# A three-helix minibinder against a BsuPI domain protein

The target was an intracellular proteinase inhibitor BsuPI domain-containing protein from Bacteroidota, and the starting design was a 67-residue minibinder. All structures and outcomes described here were computed, and none was measured experimentally.

Target sequence: MTAQFSSRLRQAETLPAIVKSTIKMKHILFSFLIFLTLTSFKRPGSATAQLTCKSESGRTLFTADIQDIDGGLERAELSIDGVKLNFHENDNSSIIFDSKTQVFTILLESKPNKDFSKHKFLKFWAIPSTFKTLVETHTQGKYQFRAKLYSTEPRKEKKELHTPVIEVECLLQYEI

Starting design: MREFFRRLLGVESEEDEKIFNKLMEAMEKFRRGEDPGDPFENFPLKERRRLMKVFVMLRRIEQAFRQ

Structure prediction before any mutation:
Amino acid sequence: MTAQFSSRLRQAETLPAIVKSTIKMKHILFSFLIFLTLTSFKRPGSATAQLTCKSESGRTLFTADIQDIDGGLERAELSIDGVKLNFHENDNSSIIFDSKTQVFTILLESKPNKDFSKHKFLKFWAIPSTFKTLVETHTQGKYQFRAKLYSTEPRKEKKELHTPVIEVECLLQYEI
Amino acid sequence: MREFFRRLLGVESEEDEKIFNKLMEAMEKFRRGEDPGDPFENFPLKERRRLMKVFVMLRRIEQAFRQ
């Protein structure tokens, strides 16, 4: 194992400390900033958000059901030319959604499994300039945007391990 | 706003500075409406989530100041 690999492992180990240090703020200022960032009125715990995305050609379809909008993945499916890549709620996920700042990102990754040698992942991110709020009330959200995704290649005939970056048009909605 | 955020986050070390620069670069792309890509691709999944939450907080603060 080279020093390069050892350096990457050390970098990964120190990053949590740096993030913790970066988030750490003076108590008074921290309380005020938390209040400002919590002005959004969401009703957590009662809705599954539904994401549906389609490429211009129609060859790529990505769908996902997301607990409490950004609480966790229930399921996700990528289909390219009818060949499917699935993720389940037991897979690792990172989902961040904030309509006011137009941030929507999804990172999905299968857990390591010695019995199955196949690692799979999917990265998804909305393009902020395309974000449109169609409905936003106390009980409803509906948003339209373009996004890009990049994942493990599901098609067996492809020799590449990963898809190209694929652009899709998306609708995200929930009703409480 | 950059120097305000630097002080707010307590950026001190060279490693803090590297993370801070990535946050500011991502904020600029979002402000312009550009494709942000995956700004924290080299970080483990848990750390990415934390960094994205910090990022959203900074975006919310910036929007409040530019009202």
């Amino acid at each position: 194992m080279t020093a390069q690999f050892s350096s990457r492992l050390r970098q990964a180990e120190t990053l949590p400390a740096i993030v913790k240090s970066t988030i750490k703020m003076k108590h008074i200022l921290f309380s005020f900033l938390i209040f400002l960032t919590l002005t959004s009125f969401k009703r957590p715990g009662s809705a599954t958000a539904q994401l549906t995305c389609k490429s211009e050609s129609g060859r790529t379809l990505f769908t996902a059901d997301i607990q409490d909008i950004d609480g966790g993945l229930e399921r996700a499916e990528l289909s390219i030319d009818g060949v499917k890549l699935n993720f389940h709620e037991n897979d690792n996920s990172s989902i961040i959604f904030d309509s006011k700042t137009q941030v929507f990102t999804i990172l999905l990754e299968s857990k390591p499994n010695k019995d199955f040698s196949k690692h799979k992942f999917l990265k998804f991110w909305a393009i902020p300039s395309t974000f449109k709020t169609l409905v936003e009330t106390h009980t409803q959200g509906k948003y339209q945007f373009r996004a890009k995704l990049y994942s493990t290649e599901p098609r067996k005939e492809k020799k590449e391990l990963h898809t190209p970056v694929i652009e899709v048009e998306c609708l995200l909605q929930y009703e409480i | 706003m950059r120097e305000f955020f630097r002080r707010l986050l307590g950026v001190e070390s060279e490693e803090d500075e590297k993370i801070f620069n990535k946050l500011m670069e991502a904020m600029e792309k979002f402000r312009r409406g550009e494709d942000p890509g995956d700004p924290f691709e080299n970080f483990p999944l848990k750390e990415r989530r934390r960094l994205m939450k910090v990022f959203v907080m900074l975006r919310r603060i910036e929007q409040a100041f530019r009202q």

The binder's third helix lay across the target's strands, with L45 against N92, S93, S94 and L107, M52 and K53 against I96, and F55 and V56 against V103. The preceding loop met the target's W125 and K123, while the first two helices touched its N-terminal region. Each candidate was compared with the baseline, the best design up to that point.

## 1. R59V

The binder with R59V was a stronger predicted hit than the baseline. In helix 3, valine packed against the target's T101 as arginine had, suggesting that a compact side chain sufficed there. The pose shifted: binder F30 reached target Q102 and binder P36 reached target T105, while hydrogen bonds to the target's S129 and W125 were lost. The gain may reflect this overall reseating. R59V was carried forward.

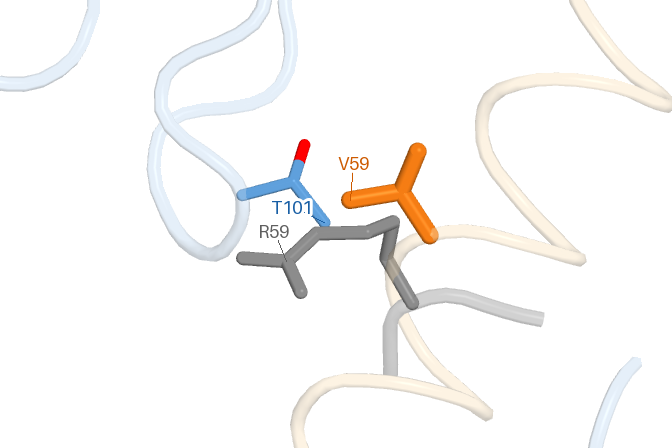
R59V beside target T101, with the old side chain in gray, the new one in orange and target residues in blue. Each close-up shows one of several predicted models, with close polar atoms joined by dashes; a bond that most other predictions lack is treated as absent in the text.

## 2. G37T

The G37T variant was predicted to bind better than the baseline. The loop glycine had made no steady contact, whereas threonine packed against the target's T105 and L107. Its short, branched side chain plausibly covered unused strand surface and steadied the loop. As the pose adjusted, binder R48 traded packing against target L107 for a salt bridge with E109. G37T joined R59V in the baseline.

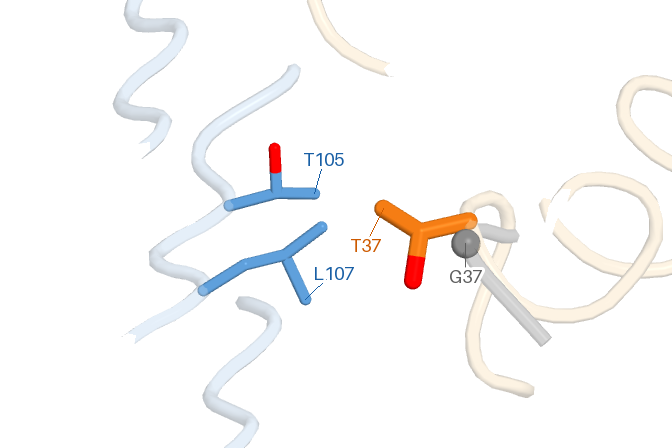
G37T with target T105 and L107.

## 3. R50V

R50V kept predicted affinity at baseline. This helix 3 arginine no longer had a steady partner, and valine found the target's L33. The new hydrophobic contact brought no clear advantage, so the mutation was dropped.

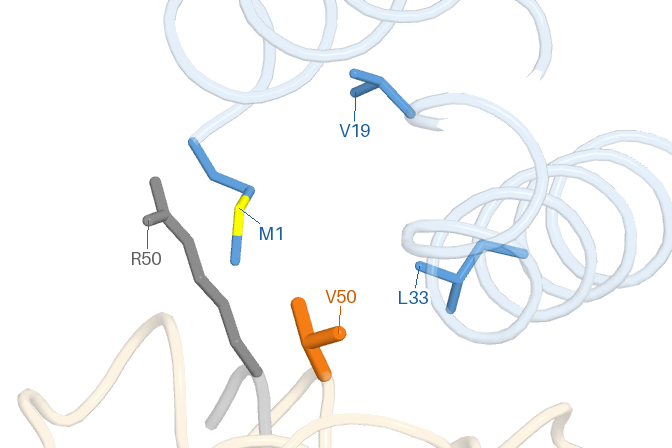
R50V with target M1, V19 and L33.

## 4. E34M

The binder with E34M was a comparable hit in the prediction and was not retained. Glutamate and methionine both merely grazed the target's W125, suggesting that this loop position lay too far toward the edge for hydrophobicity to help.

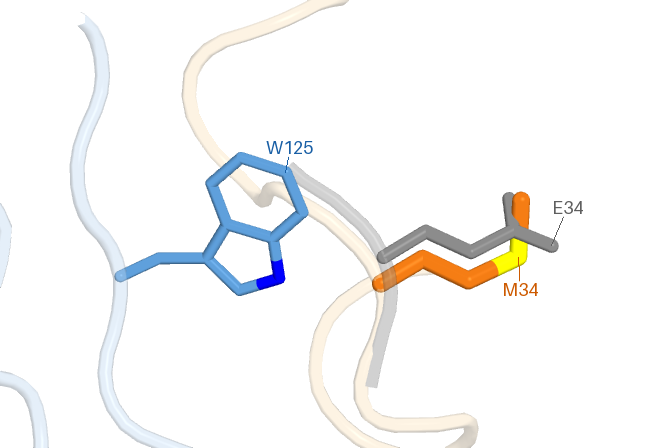
E34M beside target W125.

## 5. D35G

The D35G variant was predicted to be a far worse binder than the baseline and was discarded. The loop aspartate had packed against the target's W125, but glycine only brushed W125, A126 and P128. Binder G33 also lost its backbone hydrogen bond to W125, and binder T37 left target T105. Despite new contacts from binder D38 and R49, removing the side chain probably loosened the loop's fit.

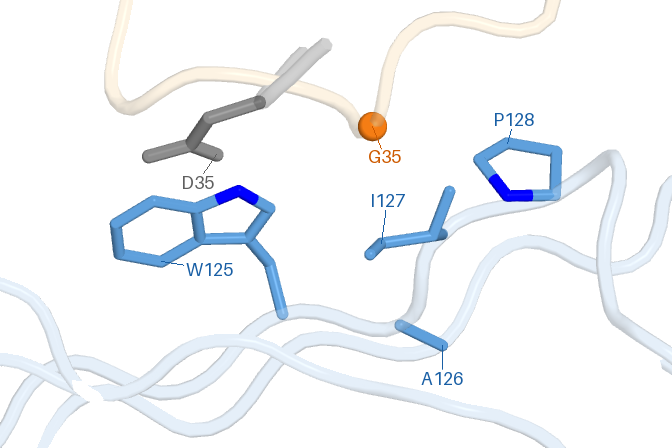
D35G with target W125, A126, I127 and P128, the old binder laid onto the new pose.

## 6. K53R

K53R left modelled affinity about level with the baseline. In helix 3, lysine had rested against the target's I96, which arginine scarcely reached. That contact appeared dispensable with the charge preserved, and lysine stayed.

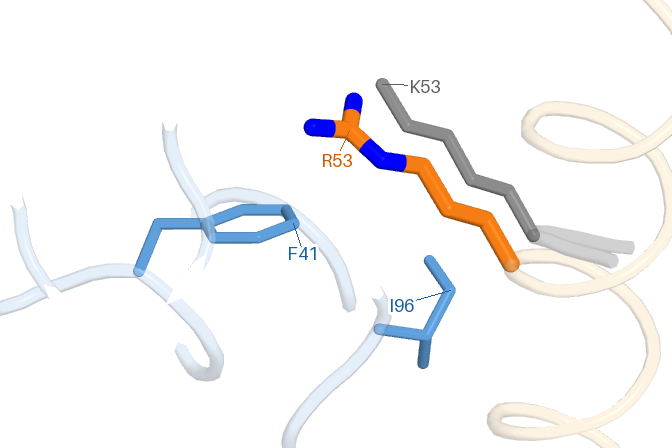
K53R with target F41 and I96.

## 7. F30Y

The binder with F30Y was predicted to be comparable to the baseline. The helix 2 ring still packed against the target's V103 and P128, but exchanged contact with Q102 for a hydrogen bond to the T101 backbone. That bond may only have repaid the cost of taking a hydroxyl out of water. Phenylalanine was kept.

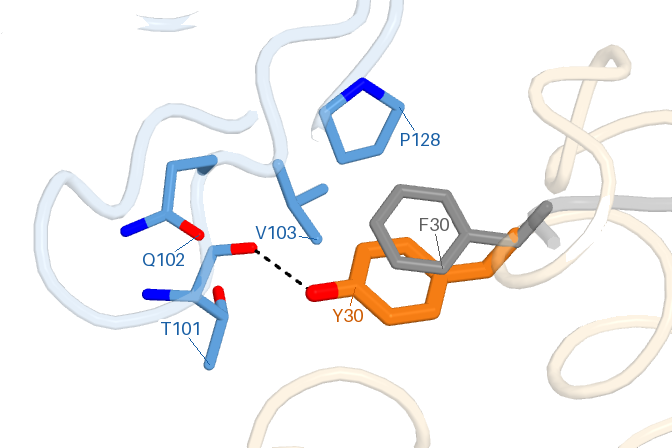
F30Y with target T101, Q102, V103 and P128.

## 8. D38E

The D38E variant was computed to be about as good a binder as the baseline. The loop aspartate had formed a salt bridge with the target's K123, whereas the longer glutamate made only glancing contact. The bridge therefore seemed to contribute little. The baseline stood.

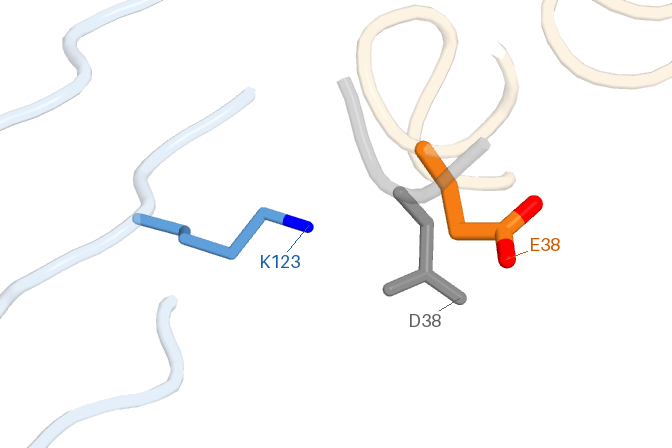
D38E beside target K123.

## 9. R60Y

R60Y held predicted affinity at baseline. This helix 3 arginine had hydrogen-bonded to the target's S40, paired with D98 and packed against T101, but lay near the like-charged K100. Tyrosine packed against the target's F35 and T101 instead. Aromatic contact and relief of repulsion may have offset the lost polar bonds. The mutation was not adopted.

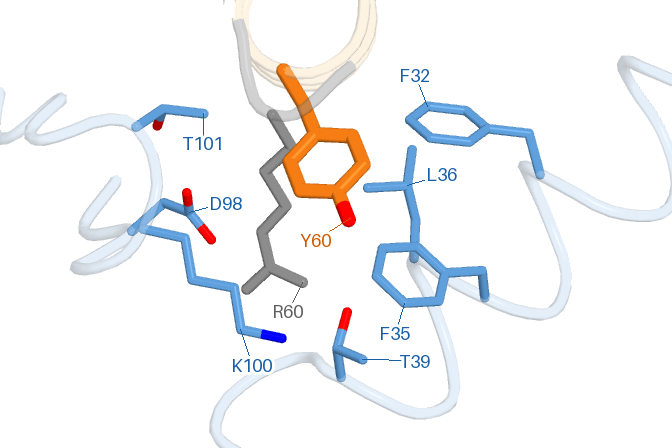
R60Y with target F32, F35, L36, T39, D98, K100 and T101.

## 10. F55Y

The binder with F55Y was a weaker predicted hit than the baseline and was set aside. Both rings packed against the target's V103 from helix 3, so the contacts did not explain the decline. One possibility is that the hydroxyl entered a nonpolar setting without a hydrogen-bonding partner.

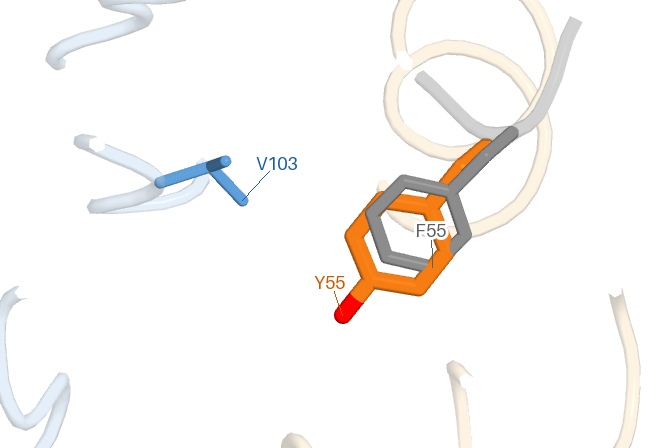
F55Y beside target V103.

## 11. D35N

The D35N variant was expected to bind about as well as the baseline, which remained unchanged. Asparagine, similar in shape to aspartate but neutral, preserved the packing against the target's W125. Taken with D35G, this suggested that the loop needed a side chain here more than a negative charge.

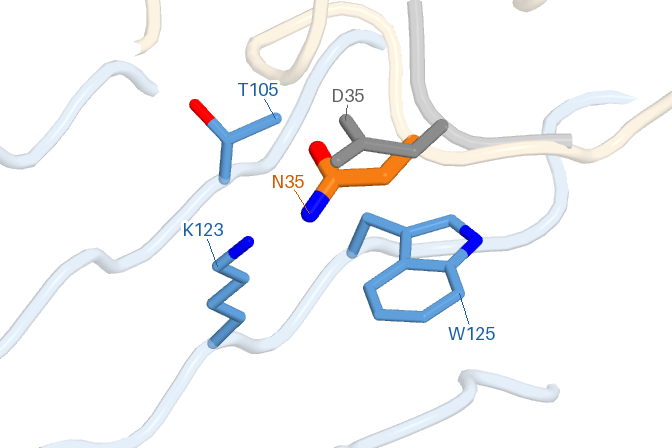
D35N with target T105, K123 and W125.

## 12. E47D

With E47D, predicted affinity stayed near baseline. The helix 3 glutamate had lacked a steady contact, and aspartate touched the target's L15. A carboxylate offers little to a leucine, which may explain the absence of a gain. Glutamate was retained.

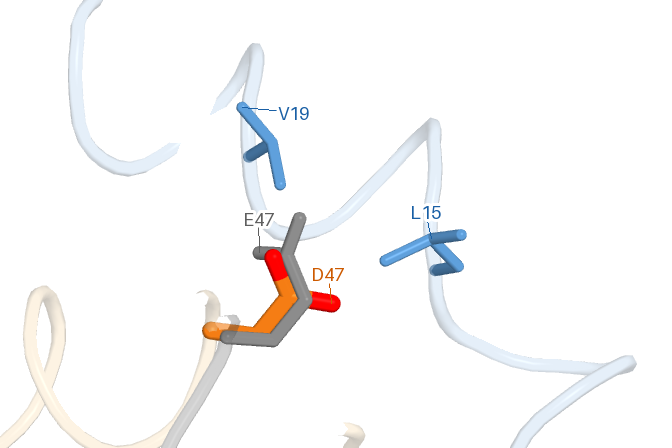
E47D with target L15 and V19.

## 13. E15D

The binder with E15D was modelled as a comparable hit and went no further. In helix 2, glutamate had skimmed the target's A17, while aspartate skimmed R10, T14 and I18. Neither acid engaged this region firmly.

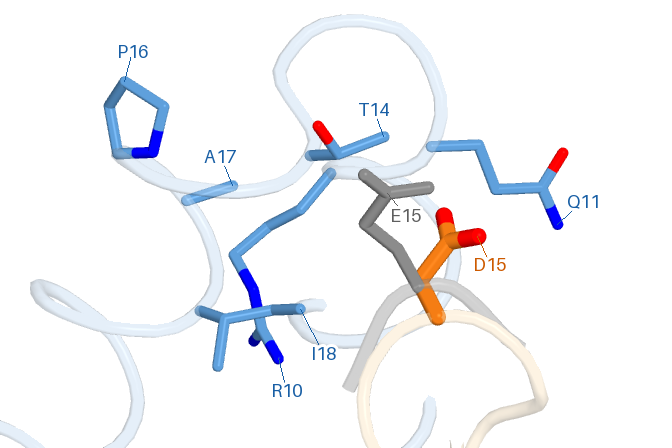
E15D with target R10, Q11, T14, P16, A17 and I18.

## 14. V11I

The V11I variant was predicted to bind as well as the baseline. Neither residue made steady target contact from the first loop, so the extra carbon apparently had nothing to cover. Valine remained.

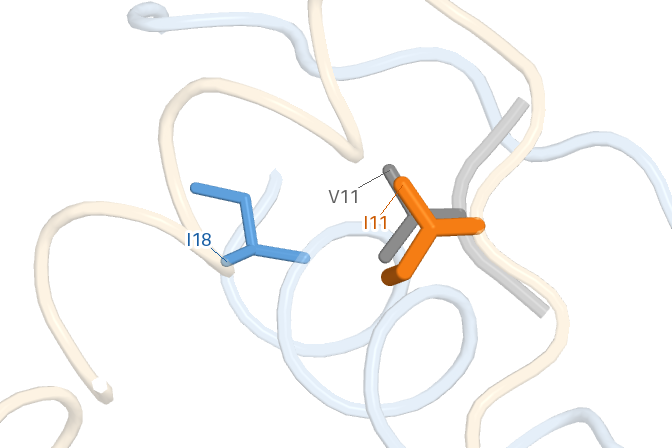
V11I near target I18.

## 15. E34W

E34W kept computed affinity at baseline and was not carried forward. Like glutamate and methionine, the large indole only grazed the target's W125, reinforcing the impression that this loop position was peripheral.

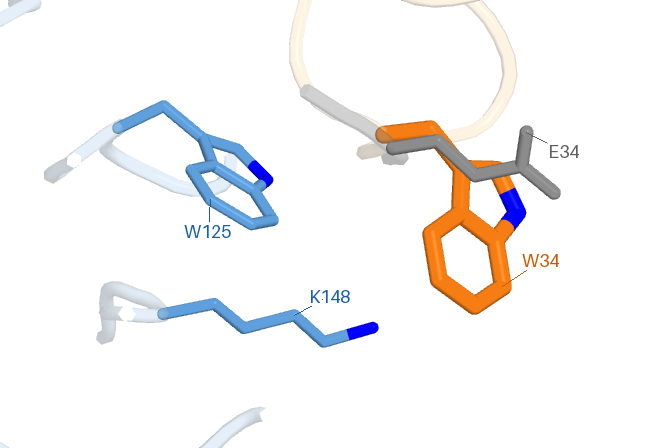
E34W with target W125 and K148.

## 16. G33F

The binder with G33F was a comparable predicted hit to the baseline. Phenylalanine preserved the loop's backbone hydrogen bond to the target's W125 and added packing against I127, P128 and S129, while binder F30 lost target Q102. The added contact gave no net benefit, and glycine stayed.

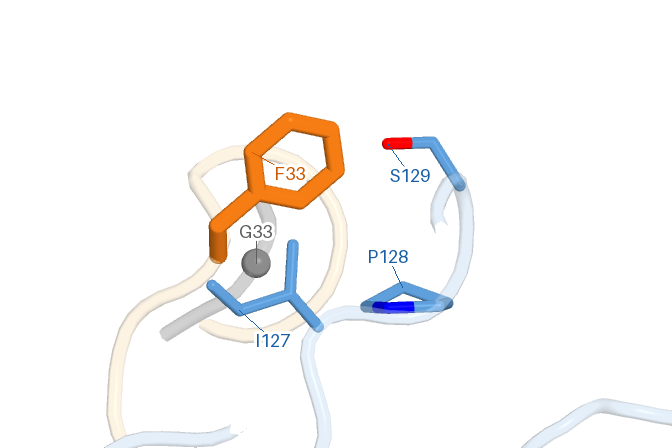
G33F with target I127, P128 and S129.

## What the target favored

The best design was candidate 2, carrying R59V and G37T. Its modelled interface was confident, and it was predicted to bind far better than the starting design.

Final design: MREFFRRLLGVESEEDEKIFNKLMEAMEKFRRGEDPTDPFENFPLKERRRLMKVFVMLVRIEQAFRQ

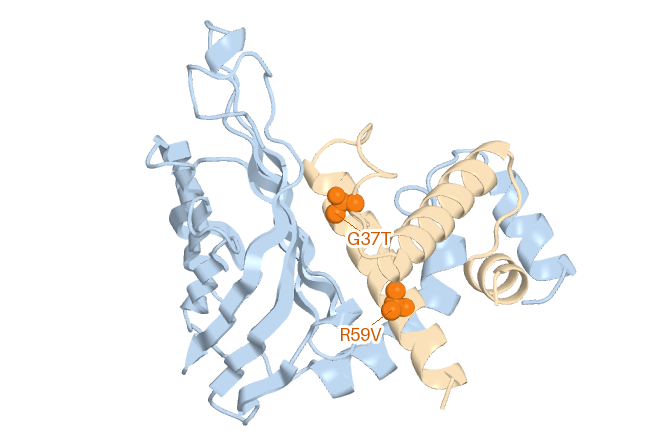
The final complex, with the target in pale blue, the binder in pale orange and the side chains at R59V and G37T as orange spheres.

The predictions favored a binder that covered the target's strands with helix 3 and the preceding loop. Binder L45, M52, F55 and V56, together with F30, supplied hydrophobic packing around the target's L107, I96 and V103. Binder R49 bonded to the backbone of target D70 and I95, and binder R48 paired with target E109. Of these binder positions, only 30 and 55 were varied: position 30 accepted either phenylalanine or tyrosine, while position 55 preferred phenylalanine.

The predicted gains came from small, branched side chains: valine at binder position 59 against target T101, and threonine at 37 against target T105 and L107. Position 35 favored a side chain able to rest on target W125, whether aspartate or asparagine. The substitutions to avoid were glycine at 35 and tyrosine at 55. Extra bulk at 33 or 34 and conservative changes at the margins brought no predicted benefit.